Scientist: The binder covers a patch of helices and loops on a winged helix DNA-binding domain-containing protein from Betaproteobacteria. It is an antibody Fv, numbered sequentially along each chain.

Target: MQKNIKLSKNKENSHEIYLRFVNLISALQTSTPIHTLDAIEKELINHIEIQTRNGEQLLVTQLLELNQIASPATLHQRLTRLKTMGLISFKVGTDGRKKFVTTTQKTKRYFTALGKCMMKAVYSAATTKA

Starting design: VH: EVQLVESGGGLVQPKGSLKLSCAASGFTFSSYLMNWVRQAPGKGLEWVARIQNKKYNYVTYYADSVKDRFTISRDDSQSMLYLQMNNLKTEDTAMYYCVRSQEDYWGQGTSVTVSS VL: DIQMTQSPASLSASVGETVTITCRASGNILLRVAWFQQKQGKSPQLLVYNAKALKDGVPSRFSGSGSGTQYSLKINSLQPEDFGSYYCQHKDISSVTFGGGTKLEIK

Predicted complex (target, then binder):
């Protein structure tokens, strides 16, 4: 039976919910790469997944232009690390010259694990403990 | 070649209903997120609704101005996109475009006029 | 939701001139901007996506630029076919927002 969560049912301060989420993330099994991503990698994988869900095609060269995140050299290094971790893959376009970025099933598992931690943080506030 | 052909527009009275259709061809329809965008006469573009593909569980999103009155749906087996419009208002008068989100493919539009 | 403020609302220019249209987002959108052209009586057409990437077949006289909250579309050496309306667009997970549009007219 799935519980419906409403703000009126959760009297706990929302920063306490966030701190529970942080703790749940810290306690996760290492079967996903959650603990190995740095801040730049997290911003990159978030951006790639958001744009993929929006139906956009992403060139590697376009990702290197995210100057608000890091320098092009740093972005390239981090994209290579994400590829090595199996979170993204490169796909050659129909003309053979353009490289597109796609996410993998590991990335789906990464976001699913984060979502489960969010749900647990909120649901633990909805359950009564003595 | 990619084609998007809208139909089902017309003249309708306020509080009436209308169902728009968009026939898609020339691409793998089931792989694409789809949108409806409208343009009132002499005005700018306004997004109306979007529907995800099967990978993202066909999740739907609506502009606040049409929420609870309009329903976007799709039939991947027939490559069709739909917009059911209920409780129509004069401000819904516009050209309605079927739009594929990954590329620059817009239908020609179908005209909806809501007038007493 | 992110708001997109597009300027100018209208612009007059001659063939051969260079023009710039801008959009300001109410928050950082990380290059998640597209630009569309709509010629009178026609459907809109994509020019630029991901802020700076030209759609295949779009002339190189069009260019996108910007970062953070401010983005621009530049049209060098205007041609007669470039006159019409231009719109910026931002997409998030749940919604799509267009700028108010810029009507580019022959001076």

Colleague: Structures and binding effects here are all computed, with no experimental measurements. Binder residues carry the label heavy or light, and the rest are the target's. Each candidate is compared with the template, the best design so far.

Scientist: Light I93, in CDR-L3, rests against I50 and R53. Suppose it becomes light I93N. Is that a poorer binder?

Colleague: Yes, a far poorer one is predicted, with no reliable placement. Losing hydrophobic contact may be costly in this template.

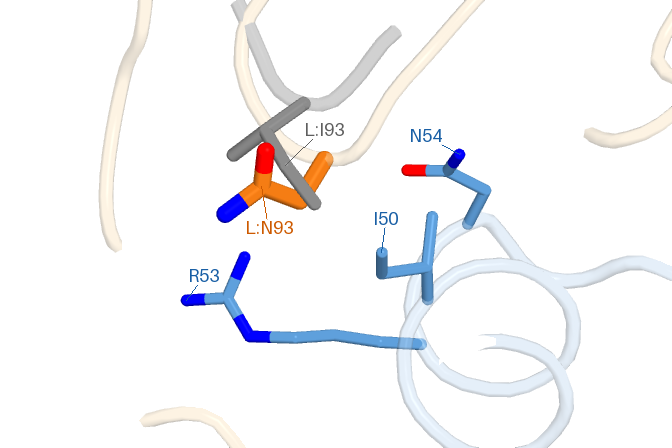
Light I93N near target I50, R53 and N54, with the old side chain gray, the new orange and target residues blue. Each close-up shows one of several predicted models, with close polar atoms joined by dashes; only those that persist from model to model count as bonds in the text.

Scientist: Heavy Q102, in CDR-H3, lies against G55. Does heavy Q102R reduce binding?

Colleague: No, it increases predicted binding and joins the template. Arginine hydrogen-bonds to the G55 backbone and extends along E56 and Q57, so its reach probably suits this loop.

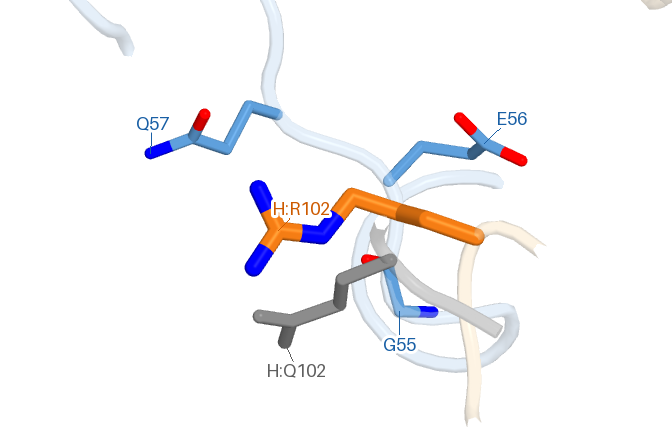
Heavy Q102R beside target G55, E56 and Q57.

Scientist: Light R32, in CDR-L1, hydrogen-bonds to H47 and also contacts I50 and Q51. Is binding impaired by light R32L?

Colleague: Yes, severely in the prediction, and no convincing complex forms. Leucine is shorter and cannot make that hydrogen bond, which may explain it.

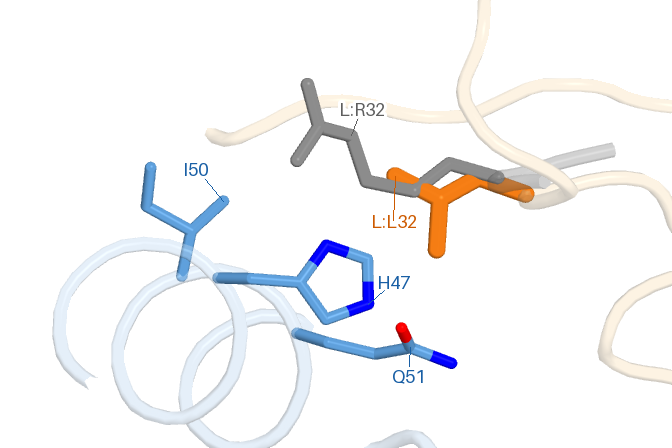
Light R32L beside target H47, I50 and Q51.

Scientist: Light N50, in CDR-L2, hydrogen-bonds to Q51, Q62 and the Q57 backbone. Quick check on light N50Q: gain, loss, or wash?

Colleague: A predicted wash, so the template stays. Glutamine keeps only the backbone bond, and the contacts don't explain why that suffices.

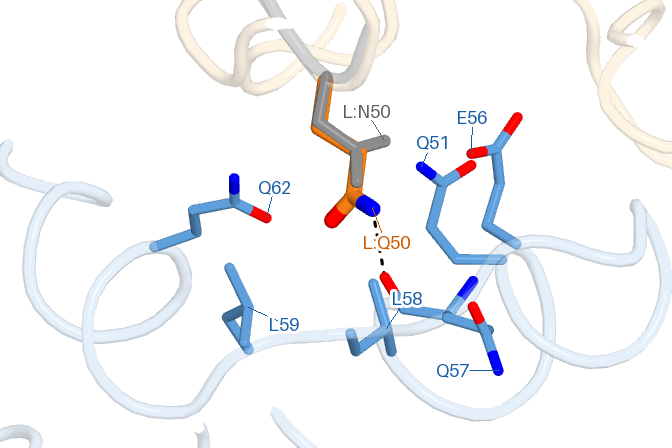
Light N50Q near target Q51, Q57 and Q62.

Scientist: Heavy R102 runs along G55 to Q57. Tell me what heavy R102G does to affinity.

Colleague: It lowers computed affinity. Glycine only grazes N54 and G55, supporting the idea that this loop needs a side chain to reach it.

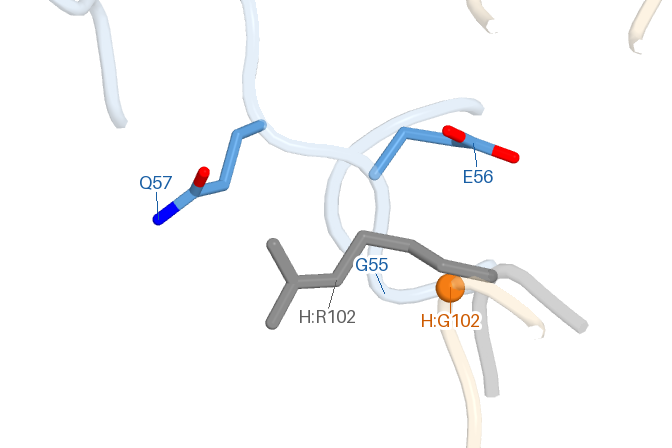
Heavy R102G beside target G55, E56 and Q57.

Scientist: Light L30, in CDR-L1, skims H47, L66, Q68 and I69, while framework light Y49 brushes E56, Q57 and Q62. Estimate whether light L30D/Y49H improves, impairs, or maintains binding.

Colleague: It likely impairs it greatly, and the prediction finds no dependable pose. Neither swap can be blamed separately.

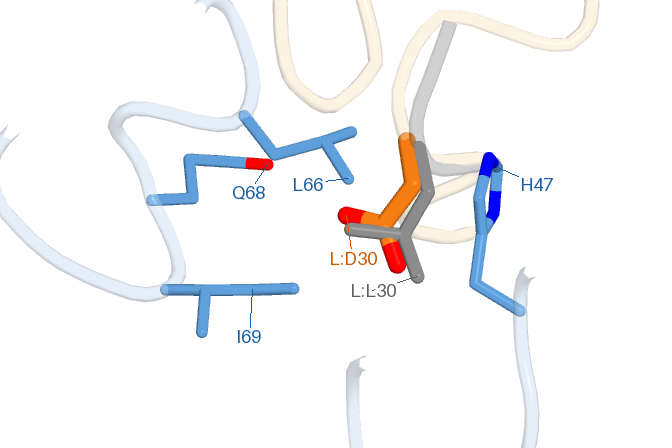
Light L30D, laid onto the earlier pose, near target H47, L66, Q68 and I69.

Scientist: Heavy S101, in CDR-H3, just reaches N54 and G55. Suppose heavy S101Q is present. Is the binder poorer?

Colleague: Yes, much poorer as modelled, and its placement becomes uncertain. Glutamine may be too bulky for the space beside the loop.

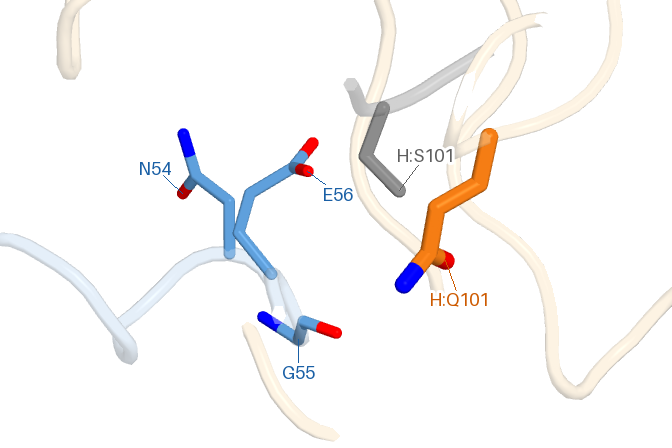
Heavy S101Q near target N54, G55 and E56.

Scientist: Light A53, in CDR-L2, grazes Q62, and light D92, in CDR-L3, grazes N54. Does light A53T/D92N reduce binding?

Colleague: Yes, predicted binding drops sharply, with no trustworthy pose. Such faint contacts explain little, and either swap could be responsible.

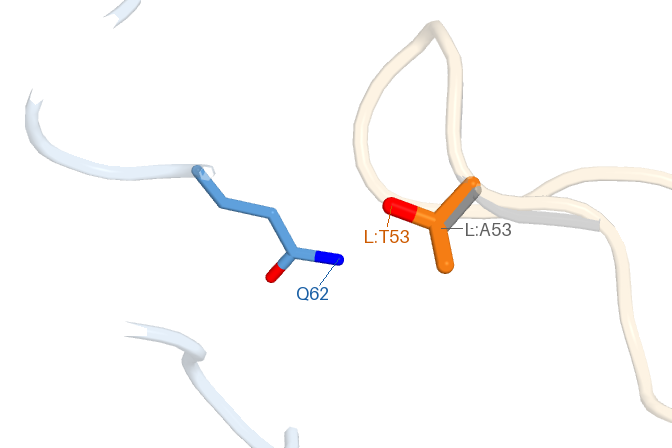
Light A53T, laid onto the earlier pose, near target Q62.

Scientist: Light L30 still sits loosely by H47, L66, Q68 and I69. Is binding impaired by light L30K?

Colleague: Yes, it is predicted to be impaired. Lysine forms a salt bridge with E43, but that apparently doesn't repay removing leucine from beside the hydrophobic L66 and I69.

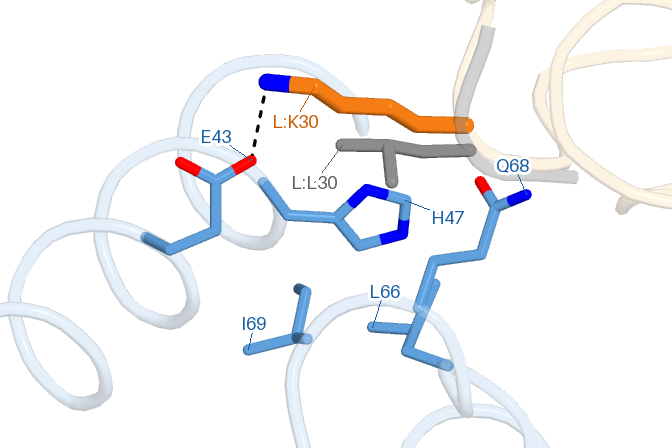
Light L30K near target E43, L66 and I69.

Scientist: Light K52, in CDR-L2, has only marginal contact with E65, as light D92 does with N54. Light K52Y/D92A: gain, loss, or wash?

Colleague: A large predicted loss, with no settled arrangement on the target. Both swaps remove a charge, but this candidate can't separate their effects.

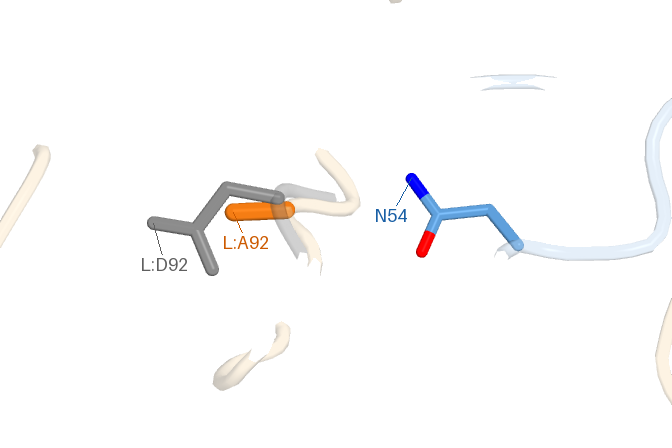
Light D92A, laid onto the earlier pose, near target N54.

Scientist: Light N50 bonds to Q51, Q57 and Q62, and light I93 leans on R53. Tell me what light N50Y/I93N does to affinity.

Colleague: It raises predicted affinity, and both swaps enter the template. Tyrosine hydrogen-bonds to H47 and nestles against Q51, L58 and Q62, while light N93 only skims I50, R53 and N54. Light L30 also settles against L66. The ring may fill space well enough to make light I93N tolerable, but it is never tested alone, so the gain belongs to the pair.

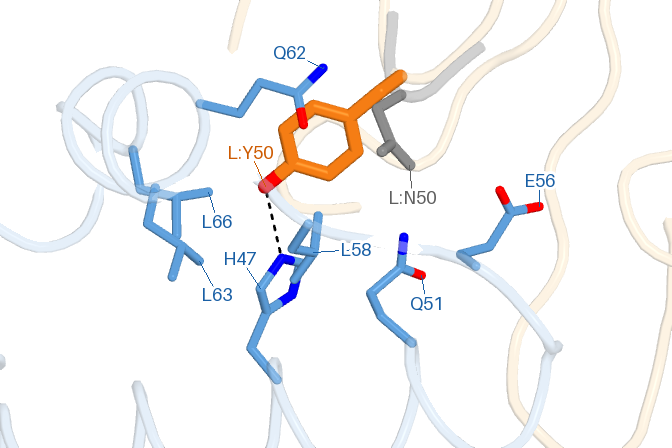
Light N50Y among target H47, Q51, L58 and Q62.

Scientist: Heavy Y56, in CDR-H2, rests on R53. Estimate whether heavy Y56D improves, impairs, or maintains binding.

Colleague: It is expected to improve it, and becomes the template. Aspartate keeps the contact and adds a salt bridge to R53, so complementary charge is the likely reason. Nearby, framework heavy Y61 gains a hydrogen bond to R53, while heavy R50 trades its bond with N54 for simple packing.

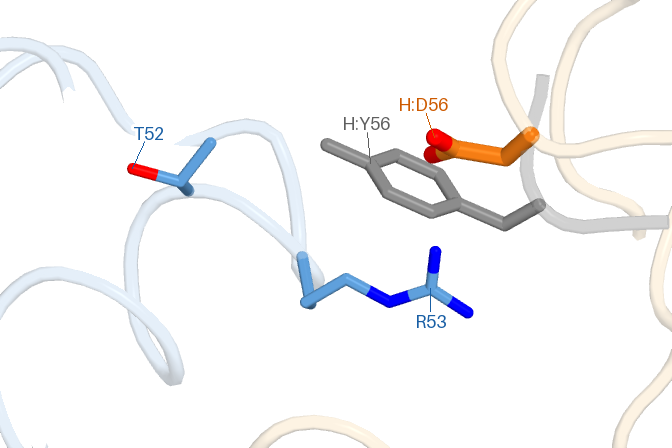
Heavy Y56D beside target T52 and R53.

Scientist: Heavy S101 lightly touches N54 and G55. Suppose the swap is heavy S101A. Does that make a poorer binder?

Colleague: No, it is predicted to be about as good, so serine stays. Alanine just brushes G55. Given glutamine's result, small size seems to matter more than the hydroxyl.

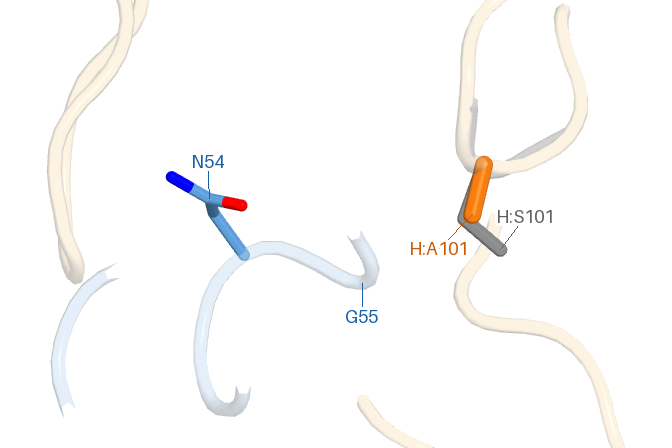
Heavy S101A near target N54 and G55.

Scientist: Light D92 now hydrogen-bonds to N54 through its own backbone. Does light D92A alone reduce binding?

Colleague: Yes, it reduces modelled binding. Alanine hardly meets N54, and the light K91 backbone takes over the bond. Heavy R50 loses its packing against N54, and light N93 against R53. The aspartate side chain may help indirectly, by shaping CDR-L3.

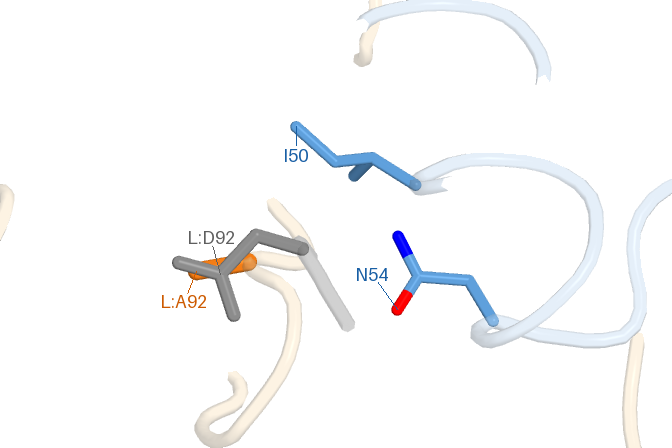
Light D92A near target I50 and N54.

Scientist: Heavy L33, in CDR-H1, covers N54 and G55. Is binding impaired by heavy L33D?

Colleague: Yes, badly, by the prediction. Aspartate scarcely reaches R53 and N54, and heavy Y61 loses its bond to R53 as neighbouring contacts shift. A short, charged group probably makes a poor substitute for a nonpolar cover.

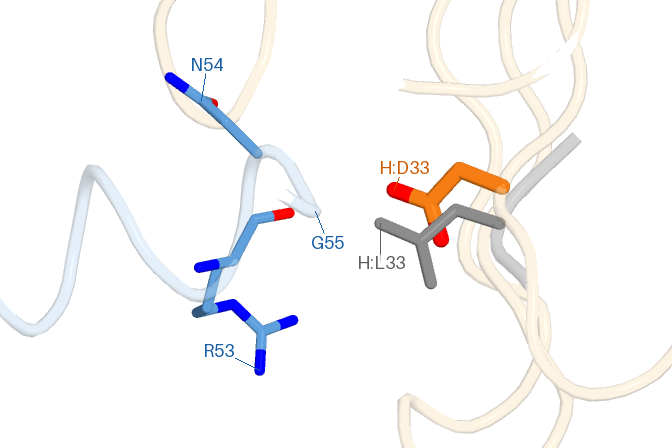
Heavy L33D near target R53, N54 and G55.

Scientist: Heavy R102 bonds to the G55 backbone and lines E56 and Q57, while light L30 meets L66 and I69. Heavy R102D/light L30F: gain, loss, or wash?

Colleague: A steep computed loss, without a credible pose. Aspartate could repel E56 and phenylalanine could crowd its neighbours, but their shares are unknown.

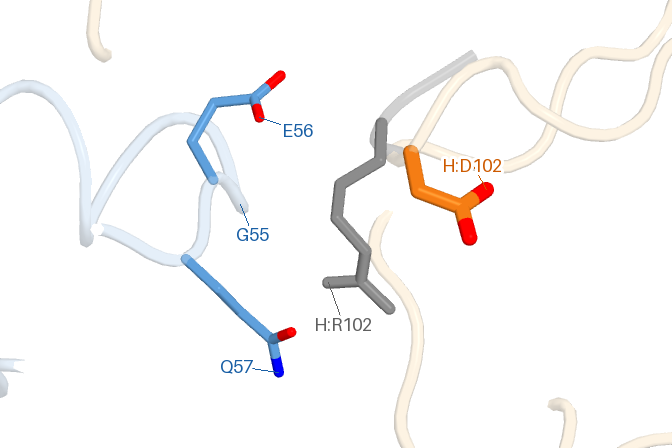
Heavy R102D, laid onto the earlier pose, near target G55, E56 and Q57.

Scientist: Heavy R102 holds that same loop, and light Y50 bonds to H47 while touching L58 and Q62. Tell me what heavy R102N/light Y50N does to affinity.

Colleague: It lowers predicted affinity greatly, leaving the placement unresolved. Shortening both side chains plausibly strips contact from both sites, though neither effect is isolated.

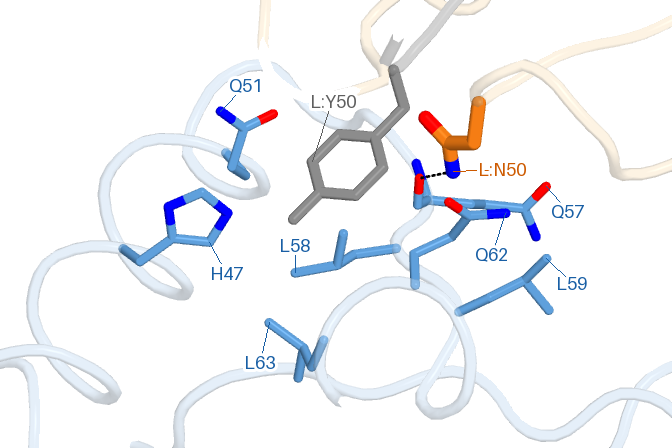
Light Y50N near target H47, L58 and Q62.

Scientist: Which design comes out best overall?

Colleague: The one carrying heavy Y56D/Q102R and light N50Y/I93N. It is predicted to bind far better than the start, with a confidently modelled interface.

Final design: VH: EVQLVESGGGLVQPKGSLKLSCAASGFTFSSYLMNWVRQAPGKGLEWVARIQNKKDNYVTYYADSVKDRFTISRDDSQSMLYLQMNNLKTEDTAMYYCVRSREDYWGQGTSVTVSS VL: DIQMTQSPASLSASVGETVTITCRASGNILLRVAWFQQKQGKSPQLLVYYAKALKDGVPSRFSGSGSGTQYSLKINSLQPEDFGSYYCQHKDNSSVTFGGGTKLEIK

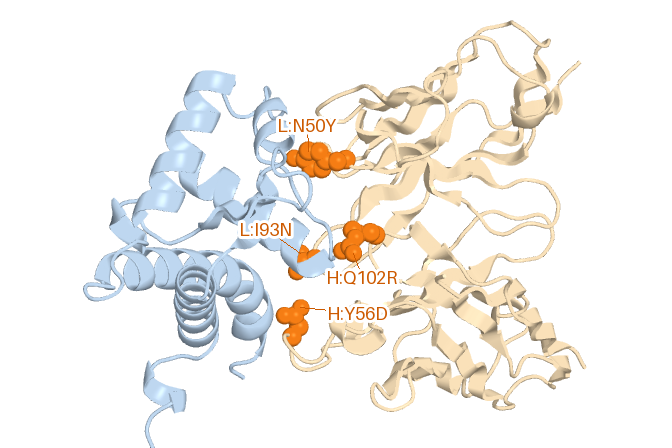
The final complex, with the target pale blue, the binder pale orange and side chains that differ from the start as orange spheres.

Scientist: What does this target want from a binder?

Colleague: Along R53 to Q57, the predictions favor an acidic residue at heavy 56 facing R53, a nonpolar leucine at heavy 33 over N54 and G55, and a long arginine at heavy 102 reaching the loop backbone. They also favor a small residue at heavy 101 and aspartate at light 92. Light K91 pairs with E56, though no swap tests it.

Around H47, they favor arginine at light 32 and, as a pair, tyrosine at light 50 with asparagine at light 93. Leucine at light 30 suits L66 and I69.

They disfavor bulk at heavy 101, aspartate at heavy 33, charge at light 30, shortening the arginines at heavy 102 or light 32, and light I93N on its own.